Target, a GCN5-related N-acetyltransferase from Eubacteriales: MNIKLVHTISVEDYNDLRSGVGWETLENEQAQRGIENTYYLVAAIKDERTIGLTRVISDGGYIALIADVIVNPDYQGQGIGKMLVEDALTFIETHLGKDELMVMVNLMAAKGKEKFYEKCGLRVRPNNEAGAGMCLYFNKK

Starting binder, a nanobody numbered sequentially along the chain shown: QVQLQESGGGLVQAGGSLRLSCAVSGIDLSINAMYWYRQAPGKQRELVAIIFTDDSTFYADSAKGRFTISRDNTKNTVYLQMDNLKPEDTAVYYCNAFYKKKDYWGQGTQVTVSS

In silico complex, binder last:
């Protein structure tokens, strides 16, 4: 298996990964702005095909959001998702948590993926200290 | 200034072992993930192994069970122990880091496995 990691992605590949897991594709300009403003991006390429992605959204301060944890269904179950999330967490620790600075890392787990993220070191909400995550969609089809 | 310098390559017979080293300066290994890649003649560079800051690892299928990535934070050095080497493992091996949004590569070390 010939895998390499890269730190950018085309809009076409990004939308292909999204559609491959049943998510809506994004309008090109919206996708491009998101990619360009991503604080850290790691993508896995196998045989010149982008097969996995993780993005870190942050302003460089104490808050980081891990988003778009996607692995092409044909390549799931091989540890690629965990590797990408661990790579993102390590980047966050190194670059945002430098000098022992506190960083809060958030994500919105897909239903049924909570144990996967717990194994990566994240805590499920709600819990004794924190309430549930919250989301809202505008213009969802 | 970030520098990565590989060593420990060489010629080895099939079934043998080698230990590669990557001396790192300008990046603190205790807080940065490190990668080994390899490139065989006429092929694209491919990921071999990752070590994360908590010592968890990832291995490409070609490396699982035969190769072990490790590090010594006091020496700021990353290792790749390669056992049961096969002719297909012949390649230039590179250590790599992604730091401050830039890829850094060593010069590479040649591993040649004869039958």
């Amino acid at each position: 298996m010939n895998i390499k990691l890269v730190h950018t992605i085309s809009v076409e590949d990004y939308n292909d990964l999204r559609s491959g897991v049943g998510w809506e594709t994004l309008e090109n300009e919206q996708a491009q702005r998101g990619i360009e403003n991503t604080y850290y991006l790691v993508a896995a390429i196998k045989d010149e095909r982008t097969i996995g992605l993780t993005r870190v959204i942050s302003d460089g301060g104490y808050i980081a959001l891990i988003a778009d944890v996607i692995v092409n269904p044909d390549y799931q179950g091989q540890g690629i998702g965990k590797m990408l999330v661990e790579d993102a967490l390590t980047f966050i620790e190194t670059h945002l948590g430098k000098d022992e600075l506190m960083v809060m890392v958030n994500l919105m787990a897909a239903k049924g993926k909570e144990k996967f993220y717990e194994k990566c070191g994240l805590r499920v909400r709600p819990n004794n200290e924190a309430g549930a995550g919250m989301c809202l969609y505008f213009n969802k089809k | 200034q970030v520098q990565l310098q590989e060593s420990g390559g060489g010629l080895v017979q099939a079934g043998g072992s080698l230990r590669l080293s990557c001396a790192v300066s300008g990046i603190d290994l205790s807080i940065n993930a490190m990668y080994w890649y390899r490139q065989a003649p006429g092929k694209q560079r491919e990921l071999v192994a990752i070590i994360f800051t908590d010592d968890s690892t990832f291995y490409a299928d070609s490396a699982k069970g035969r190769f072990t990535i490790s590090r010594d934070n006091t020496k700021n050095t990353v290792y790749l122990q390669m056992d049961n080497l096969k002719p297909e493992d012949t390649a230039v091996y590179y250590c790599n880091a992604f730091y401050k949004k830039k890829d850094y590569w060593g010069q590479g070390t040649q591993v040649t496995v004869s039958s």

Every structure here is a computed model, and every outcome is a ranking derived from those predicted interfaces; nothing has been measured.

## Trial 1: Y35V

The first mutation replaces Y35, in CDR1, with valine. It comes out behind in the prediction, so the starting design remains the working design. In that design, Y35 does two jobs: its ring rests against the target's L5, and it hydrogen-bonds to the target's D87. Valine is modelled without a settled placement. A likely reason is that valine, small and purely hydrocarbon, cannot hydrogen-bond to D87.

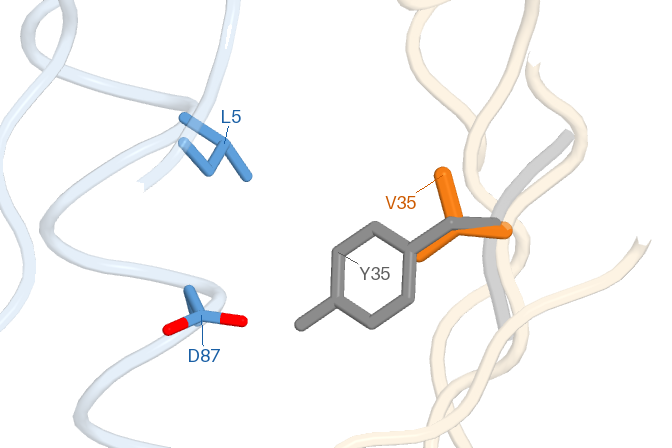
Y35V, with the old side chain in gray, the new one in orange, and the target's L5 and D87 in blue. Dashes in these pictures mark polar contacts in a single prediction; the text follows the consensus of the predictions, so the two can differ.

## Trial 2: K101R

Here K101, in CDR3, becomes arginine, and the variant comes out behind in the prediction. The working design keeps its lysine, whose side chain hydrogen-bonds to the backbone of the target's Y39 and also lies against that residue. R101 has no reliable modelled position. Since both side chains are positively charged, loss of charge cannot be the reason; arginine's bulkier head may simply suit this spot less well.

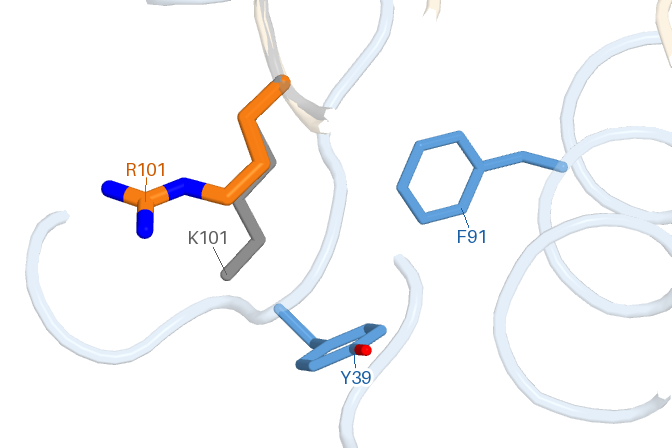
K101R beside the target's Y39 and F91, with the variant laid onto the earlier design's pose.

## Trial 3: Y35R and F52N

Two mutations arrive together: Y35R in CDR1 and F52N in CDR2. The pair comes out far behind in the prediction and is dropped. In the working design, Y35 contacts the target's L5 and D87, while F52 sits against the target's E86 and D87. Neither replacement is placed with confidence. Both mutations remove an aromatic ring, which may contribute, but this trial alone cannot divide the blame between them.

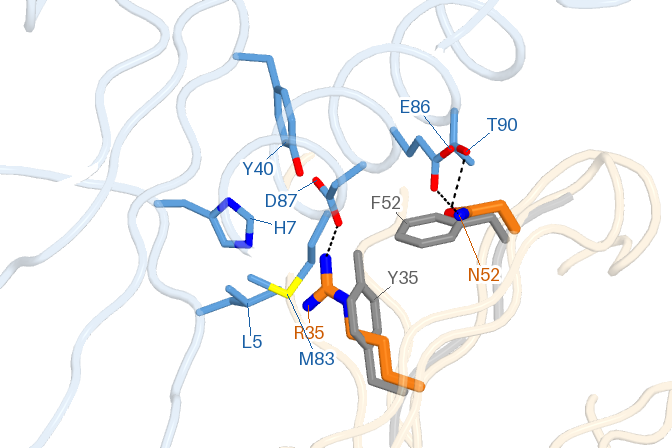
Y35R and F52N near the target's L5, H7, Y40, M83, E86, D87 and T90.

## Trial 4: F52H

F52 is now changed alone, to histidine. The result is far behind in the prediction, and phenylalanine stays. The F52 ring lies along the target's E86 and D87, whereas the model gives H52 no dependable position. Histidine keeps a ring, but a smaller and more polar one, so the greasy surface of phenylalanine is probably what is missed.

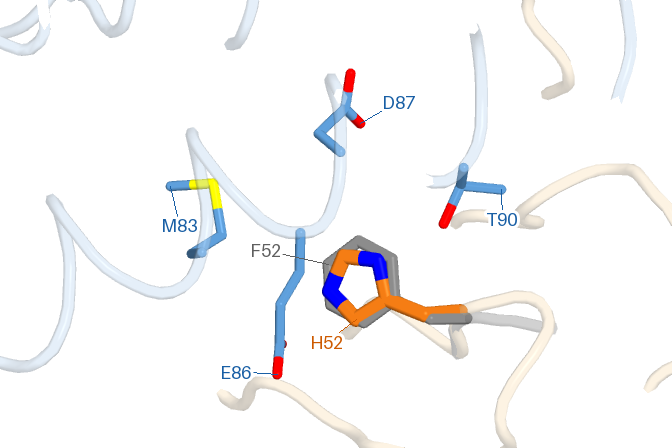
F52H by the target's M83, E86, D87 and T90, with the variant laid onto the earlier design's pose.

## Trial 5: F52Y

Tyrosine at position 52 is a gentler test, since it differs from phenylalanine by a single hydroxyl group. Even so, F52Y comes out far behind in the prediction, and the working design is unchanged. The contact with the target's E86 and D87 is no longer confidently modelled. The added hydroxyl brings both polarity and size, and this site seems to accommodate neither well.

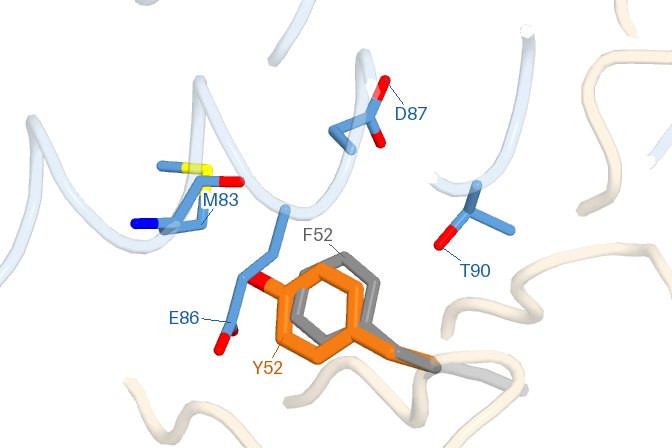
F52Y by the target's M83, E86, D87 and T90, with the variant laid onto the earlier design's pose.

## Trial 6: T53I

One position along CDR2, T53 becomes isoleucine. This mutation also lands far behind in the prediction and is not carried forward. T53 hydrogen-bonds to the target's E93 and rests against the target's T90; I53 has no trustworthy placement. Isoleucine is similar in shape but has no hydroxyl, so the lost hydrogen bond to a charged glutamate is the likeliest cost.

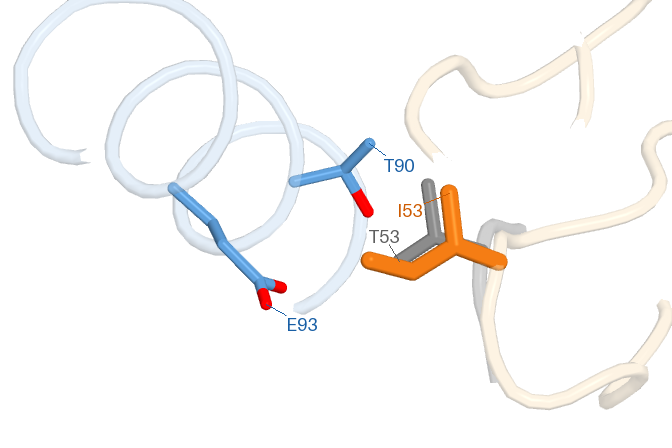
T53I facing the target's T90 and E93.

## Trial 7: F52N

This trial isolates one half of trial 3, changing F52 to asparagine while Y35 stays. It comes out far behind in the prediction, so F52 is kept. The mutation is therefore damaging without any help from Y35R, though how much Y35R added in trial 3 remains unknown. Asparagine is small and polar, and presumably cannot replace the ring's broad contact with the target's E86 and D87.

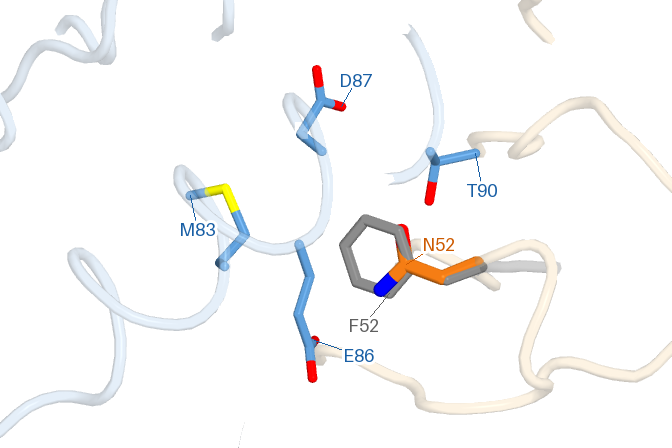
F52N by the target's M83, E86, D87 and T90, with the variant laid onto the earlier design's pose.

## Trial 8: K100E

In CDR3, K100 becomes glutamate, reversing the charge. The variant comes out ahead in the prediction and becomes the working design. The backbone of residue 100 hydrogen-bonds to the target's H95 both before and after, so that contact is not what changes. The side chain is: K100 sits near the target's K98, positive beside positive, while E100 forms a salt bridge with it. Swapping repulsion for attraction is the natural inference.

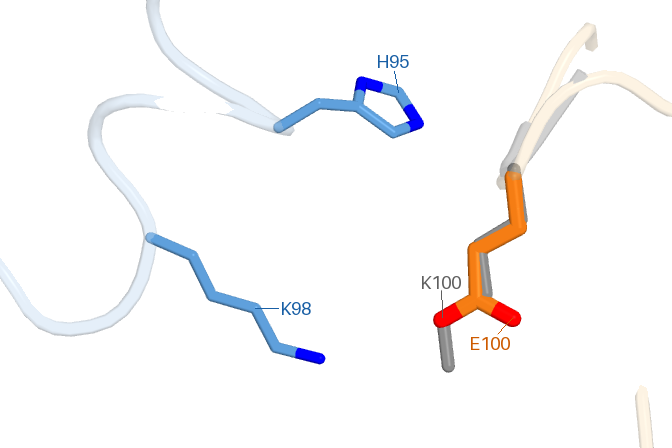
K100E near the target's H95 and K98.

## Trial 9: S56N and K101R

With E100 in place, S56N in CDR2 is combined with K101R in CDR3. Together they come out behind in the prediction, and both are set aside. N56 grazes the target's E86 much as S56 does. This time R101 is clearly placed, and it keeps lysine's hydrogen bond to the backbone of the target's Y39 as well as the contact with that residue. Elsewhere, the binder's D61 loses its contact with the target's M1. These contacts don't fully explain the drop, and neither mutation can be singled out.

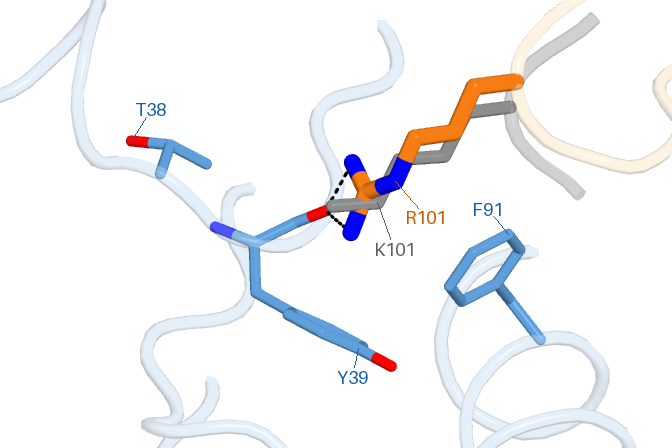
K101R near the target's T38, Y39 and F91.

## Trial 10: F52W

F52 now becomes tryptophan, the largest aromatic side chain. The variant comes out far behind in the prediction, leaving the working design as it was. W52 is not confidently placed against the target's E86 and D87. Tryptophan is aromatic and largely greasy, so those qualities alone are evidently not enough; its extra bulk is the probable problem.

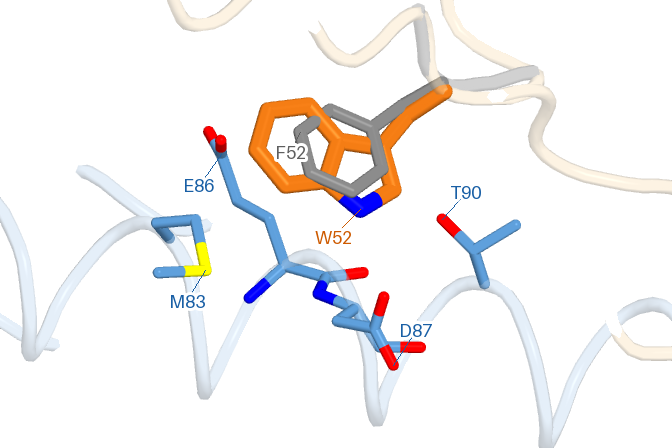
F52W by the target's M83, E86, D87 and T90, with the variant laid onto the earlier design's pose.

## Trial 11: N32Y

N32, in CDR1, is replaced by tyrosine, and the variant comes out behind in the prediction. Asparagine stays. It makes only glancing contact with the target's T90, T94 and H95, so there might seem to be room for a larger side chain to do more. Yet the model finds no firm position for Y32, perhaps because tyrosine is too big for the space.

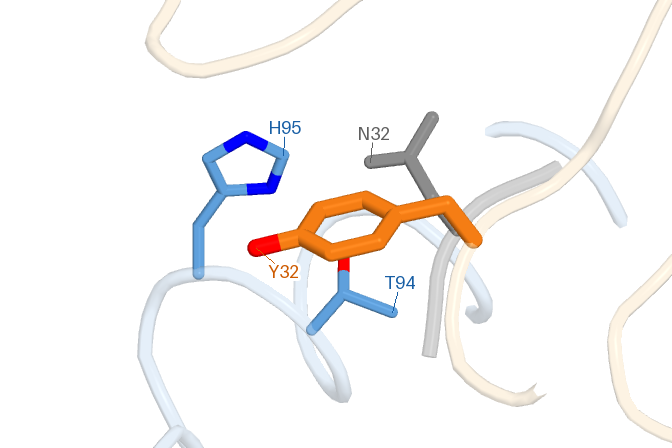
N32Y near the target's T94 and H95.

## Trial 12: T53S and F98Y

This pair joins T53S in CDR2 to F98Y in CDR3. It comes out ahead in the prediction, and both mutations enter the working design. S53 retains the hydroxyl and the hydrogen bond to the target's E93. Y98 retains the ring and its contacts with the target's H7, Y40 and F91. Nearby, the binder's S56 gains a hydrogen bond to the target's E86, although D54 now sits close to that same glutamate, negative near negative. The new S56 bond may help, but the gain cannot be assigned to either mutation.

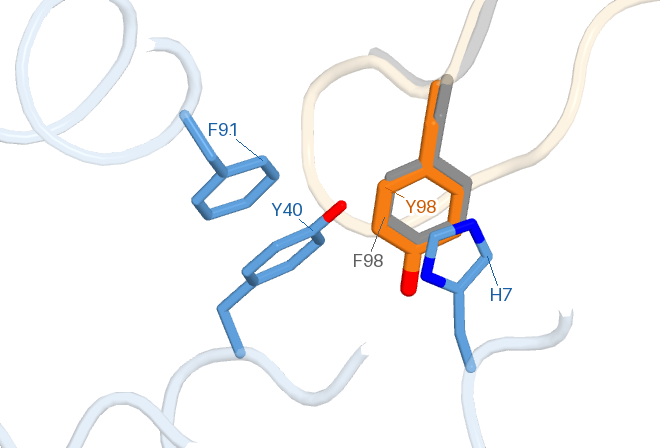
F98Y among the target's H7, Y40 and F91.

## Trial 13: Y98K

The newly introduced Y98 is changed to lysine. This comes out far behind in the prediction, so tyrosine stays. Y98 lies against the target's H7, Y40 and F91, a largely aromatic neighborhood, and K98 of the binder has no settled place there. A flexible, charged chain is likely a poor substitute for a flat ring in such surroundings.

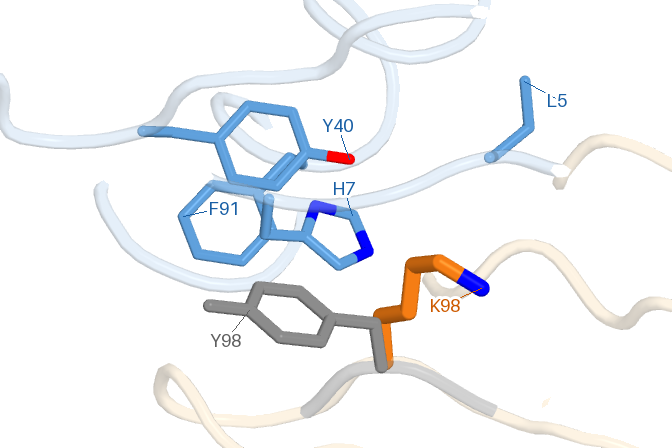
Y98K by the target's L5, H7, Y40 and F91, with the variant laid onto the earlier design's pose.

## Trial 14: Y35K and S53Q

Y35K in CDR1 is paired with S53Q in CDR2. The double mutant comes out far behind in the prediction, and the working design carries on without it. K35 still touches the target's L5 but loses the hydrogen bond to D87. Q53, by contrast, keeps the bond to the target's E93 and adds a hydrogen bond and closer contact with T90. The loss at D87 is the visible deficit, but with two mutations together its share is uncertain.

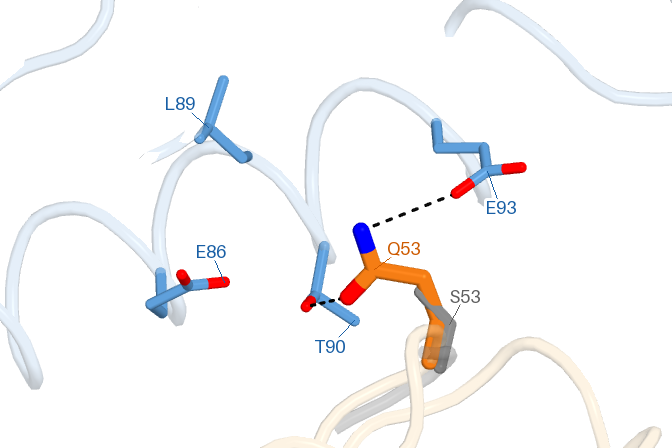
S53Q near the target's E86, L89, T90 and E93.

## Trial 15: L29V

L29, in CDR1, becomes valine, a slightly smaller greasy residue. The variant comes out ahead in the prediction and is adopted as the working design. Neither L29 nor V29 makes a steady contact with the target, so the contacts don't explain the gain. Any benefit would have to be indirect, and nothing here shows how.

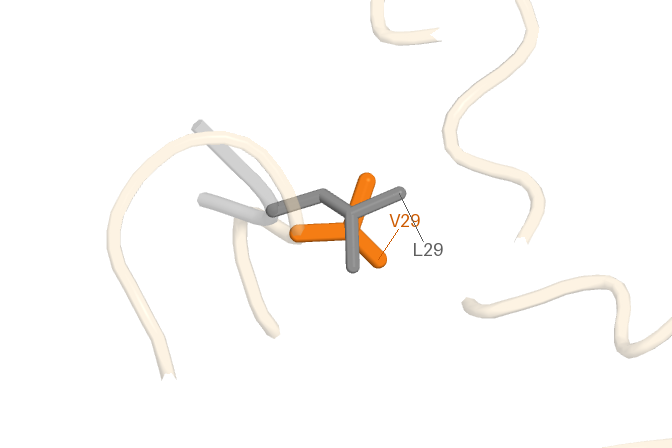
L29V, with no target residue close enough to be drawn.

## Trial 16: Y99H

Y99, in CDR3, is swapped for histidine, and the two designs come out level in the prediction. With no gain to justify a change, tyrosine stays. Y99 rests against the target's T94, while H99 only skims T94 and H95. The smaller ring makes a weaker contact at no clear predicted cost, which suggests that this contact matters little.

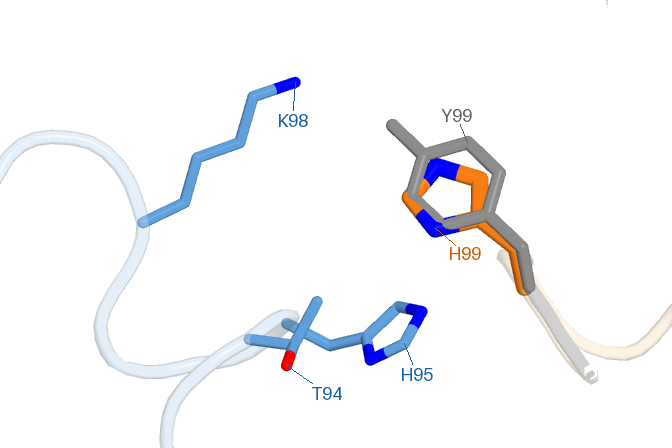
Y99H near the target's T94, H95 and K98.

## Trial 17: F52R and Y99R

Arginine is placed at two positions at once, F52R in CDR2 and Y99R in CDR3. The pair comes out far behind in the prediction and is rejected. F52 now lies against the target's M83 as well as E86 and D87, and Y99 against T94; neither arginine is confidently placed. Positive charge near two acidic residues might look promising, but any such attraction apparently doesn't make up for the lost rings. The two effects cannot be separated.

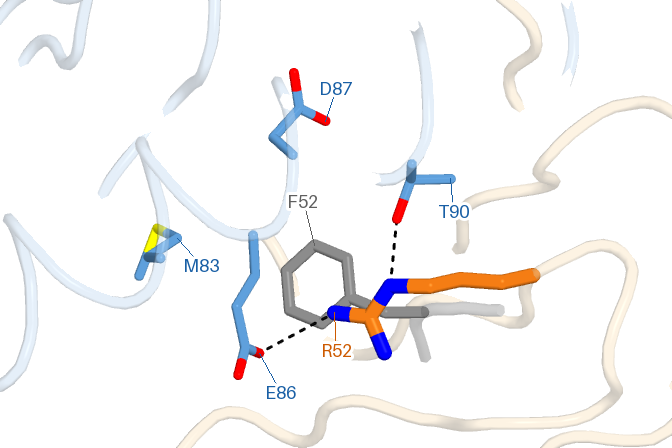
F52R by the target's M83, E86, D87 and T90.

## Trial 18: I31R and D55G

The last pair combines I31R in CDR1 with D55G in CDR2. It comes out level in the prediction, so the working design stands. The backbone of residue 31 hydrogen-bonds to the target's T94 with either side chain. I31 also rests against T94; R31 gives that up and hydrogen-bonds to the backbone of the target's G97 instead. Position 55 has no steady target contact in either form. One contact replacing another may explain the tie.

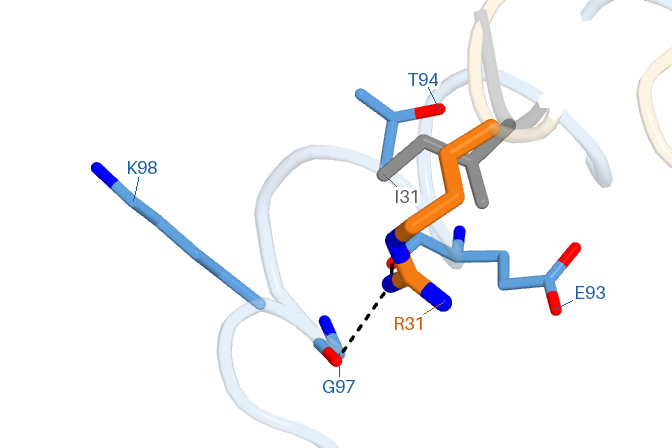
I31R near the target's E93, T94, G97 and K98.

## The final design

The overall best is the design adopted in trial 15, carrying L29V, T53S, F98Y and K100E. It comes out far ahead of the starting binder in the prediction.

Final binder: QVQLQESGGGLVQAGGSLRLSCAVSGIDVSINAMYWYRQAPGKQRELVAIIFSDDSTFYADSAKGRFTISRDNTKNTVYLQMDNLKPEDTAVYYCNAYYEKKDYWGQGTQVTVSS

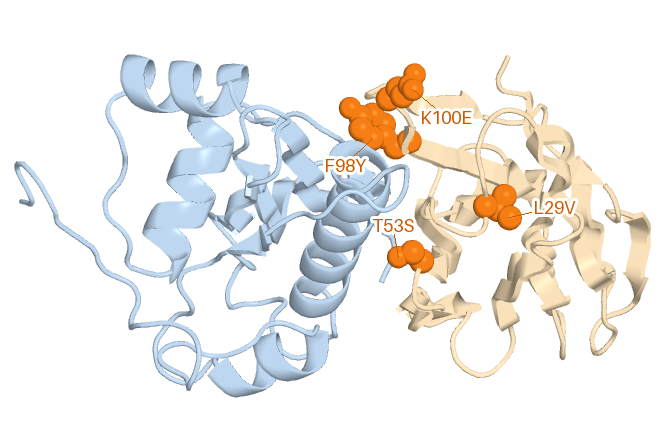
The whole final complex, with the target in pale blue, the binder in pale orange, and the side chains that differ from the start as orange spheres.

## What this target wants from a binder

The predictions favor phenylalanine at position 52, against the target's M83, E86 and D87. Asparagine, histidine, tyrosine and tryptophan each fall far behind on their own, and arginine does so alongside Y99R. Avoid polar, charged or larger replacements here.

Position 35 favors tyrosine, which touches L5 and hydrogen-bonds to D87. Valine falls behind alone; arginine and lysine were tried only in pairs, so their own effects are less certain.

At position 53, keep a small side chain with a hydroxyl that can reach E93. Isoleucine fails, while serine appears in a successful pair. Position 98 favors an aromatic ring among H7, Y40 and F91; tyrosine is in that same pair, and lysine falls far behind.

At position 100, negative charge suits the neighborhood of the target's K98, though the final model shows only the backbone bond to H95 as a steady contact, not the salt bridge. At position 101, lysine is favored over arginine even though the charge is the same. Asparagine at position 32 is better left alone than enlarged to tyrosine.

Positions 31 and 99 look more forgiving, judging by I31R, tested with D55G, and Y99H. L29V is a reminder that a predicted gain can come without any contact to explain it. Other contacts, such as L47 with the target's I3 and Y37 with K4 and L5, persist in the final model but were never mutated, so their importance remains untested.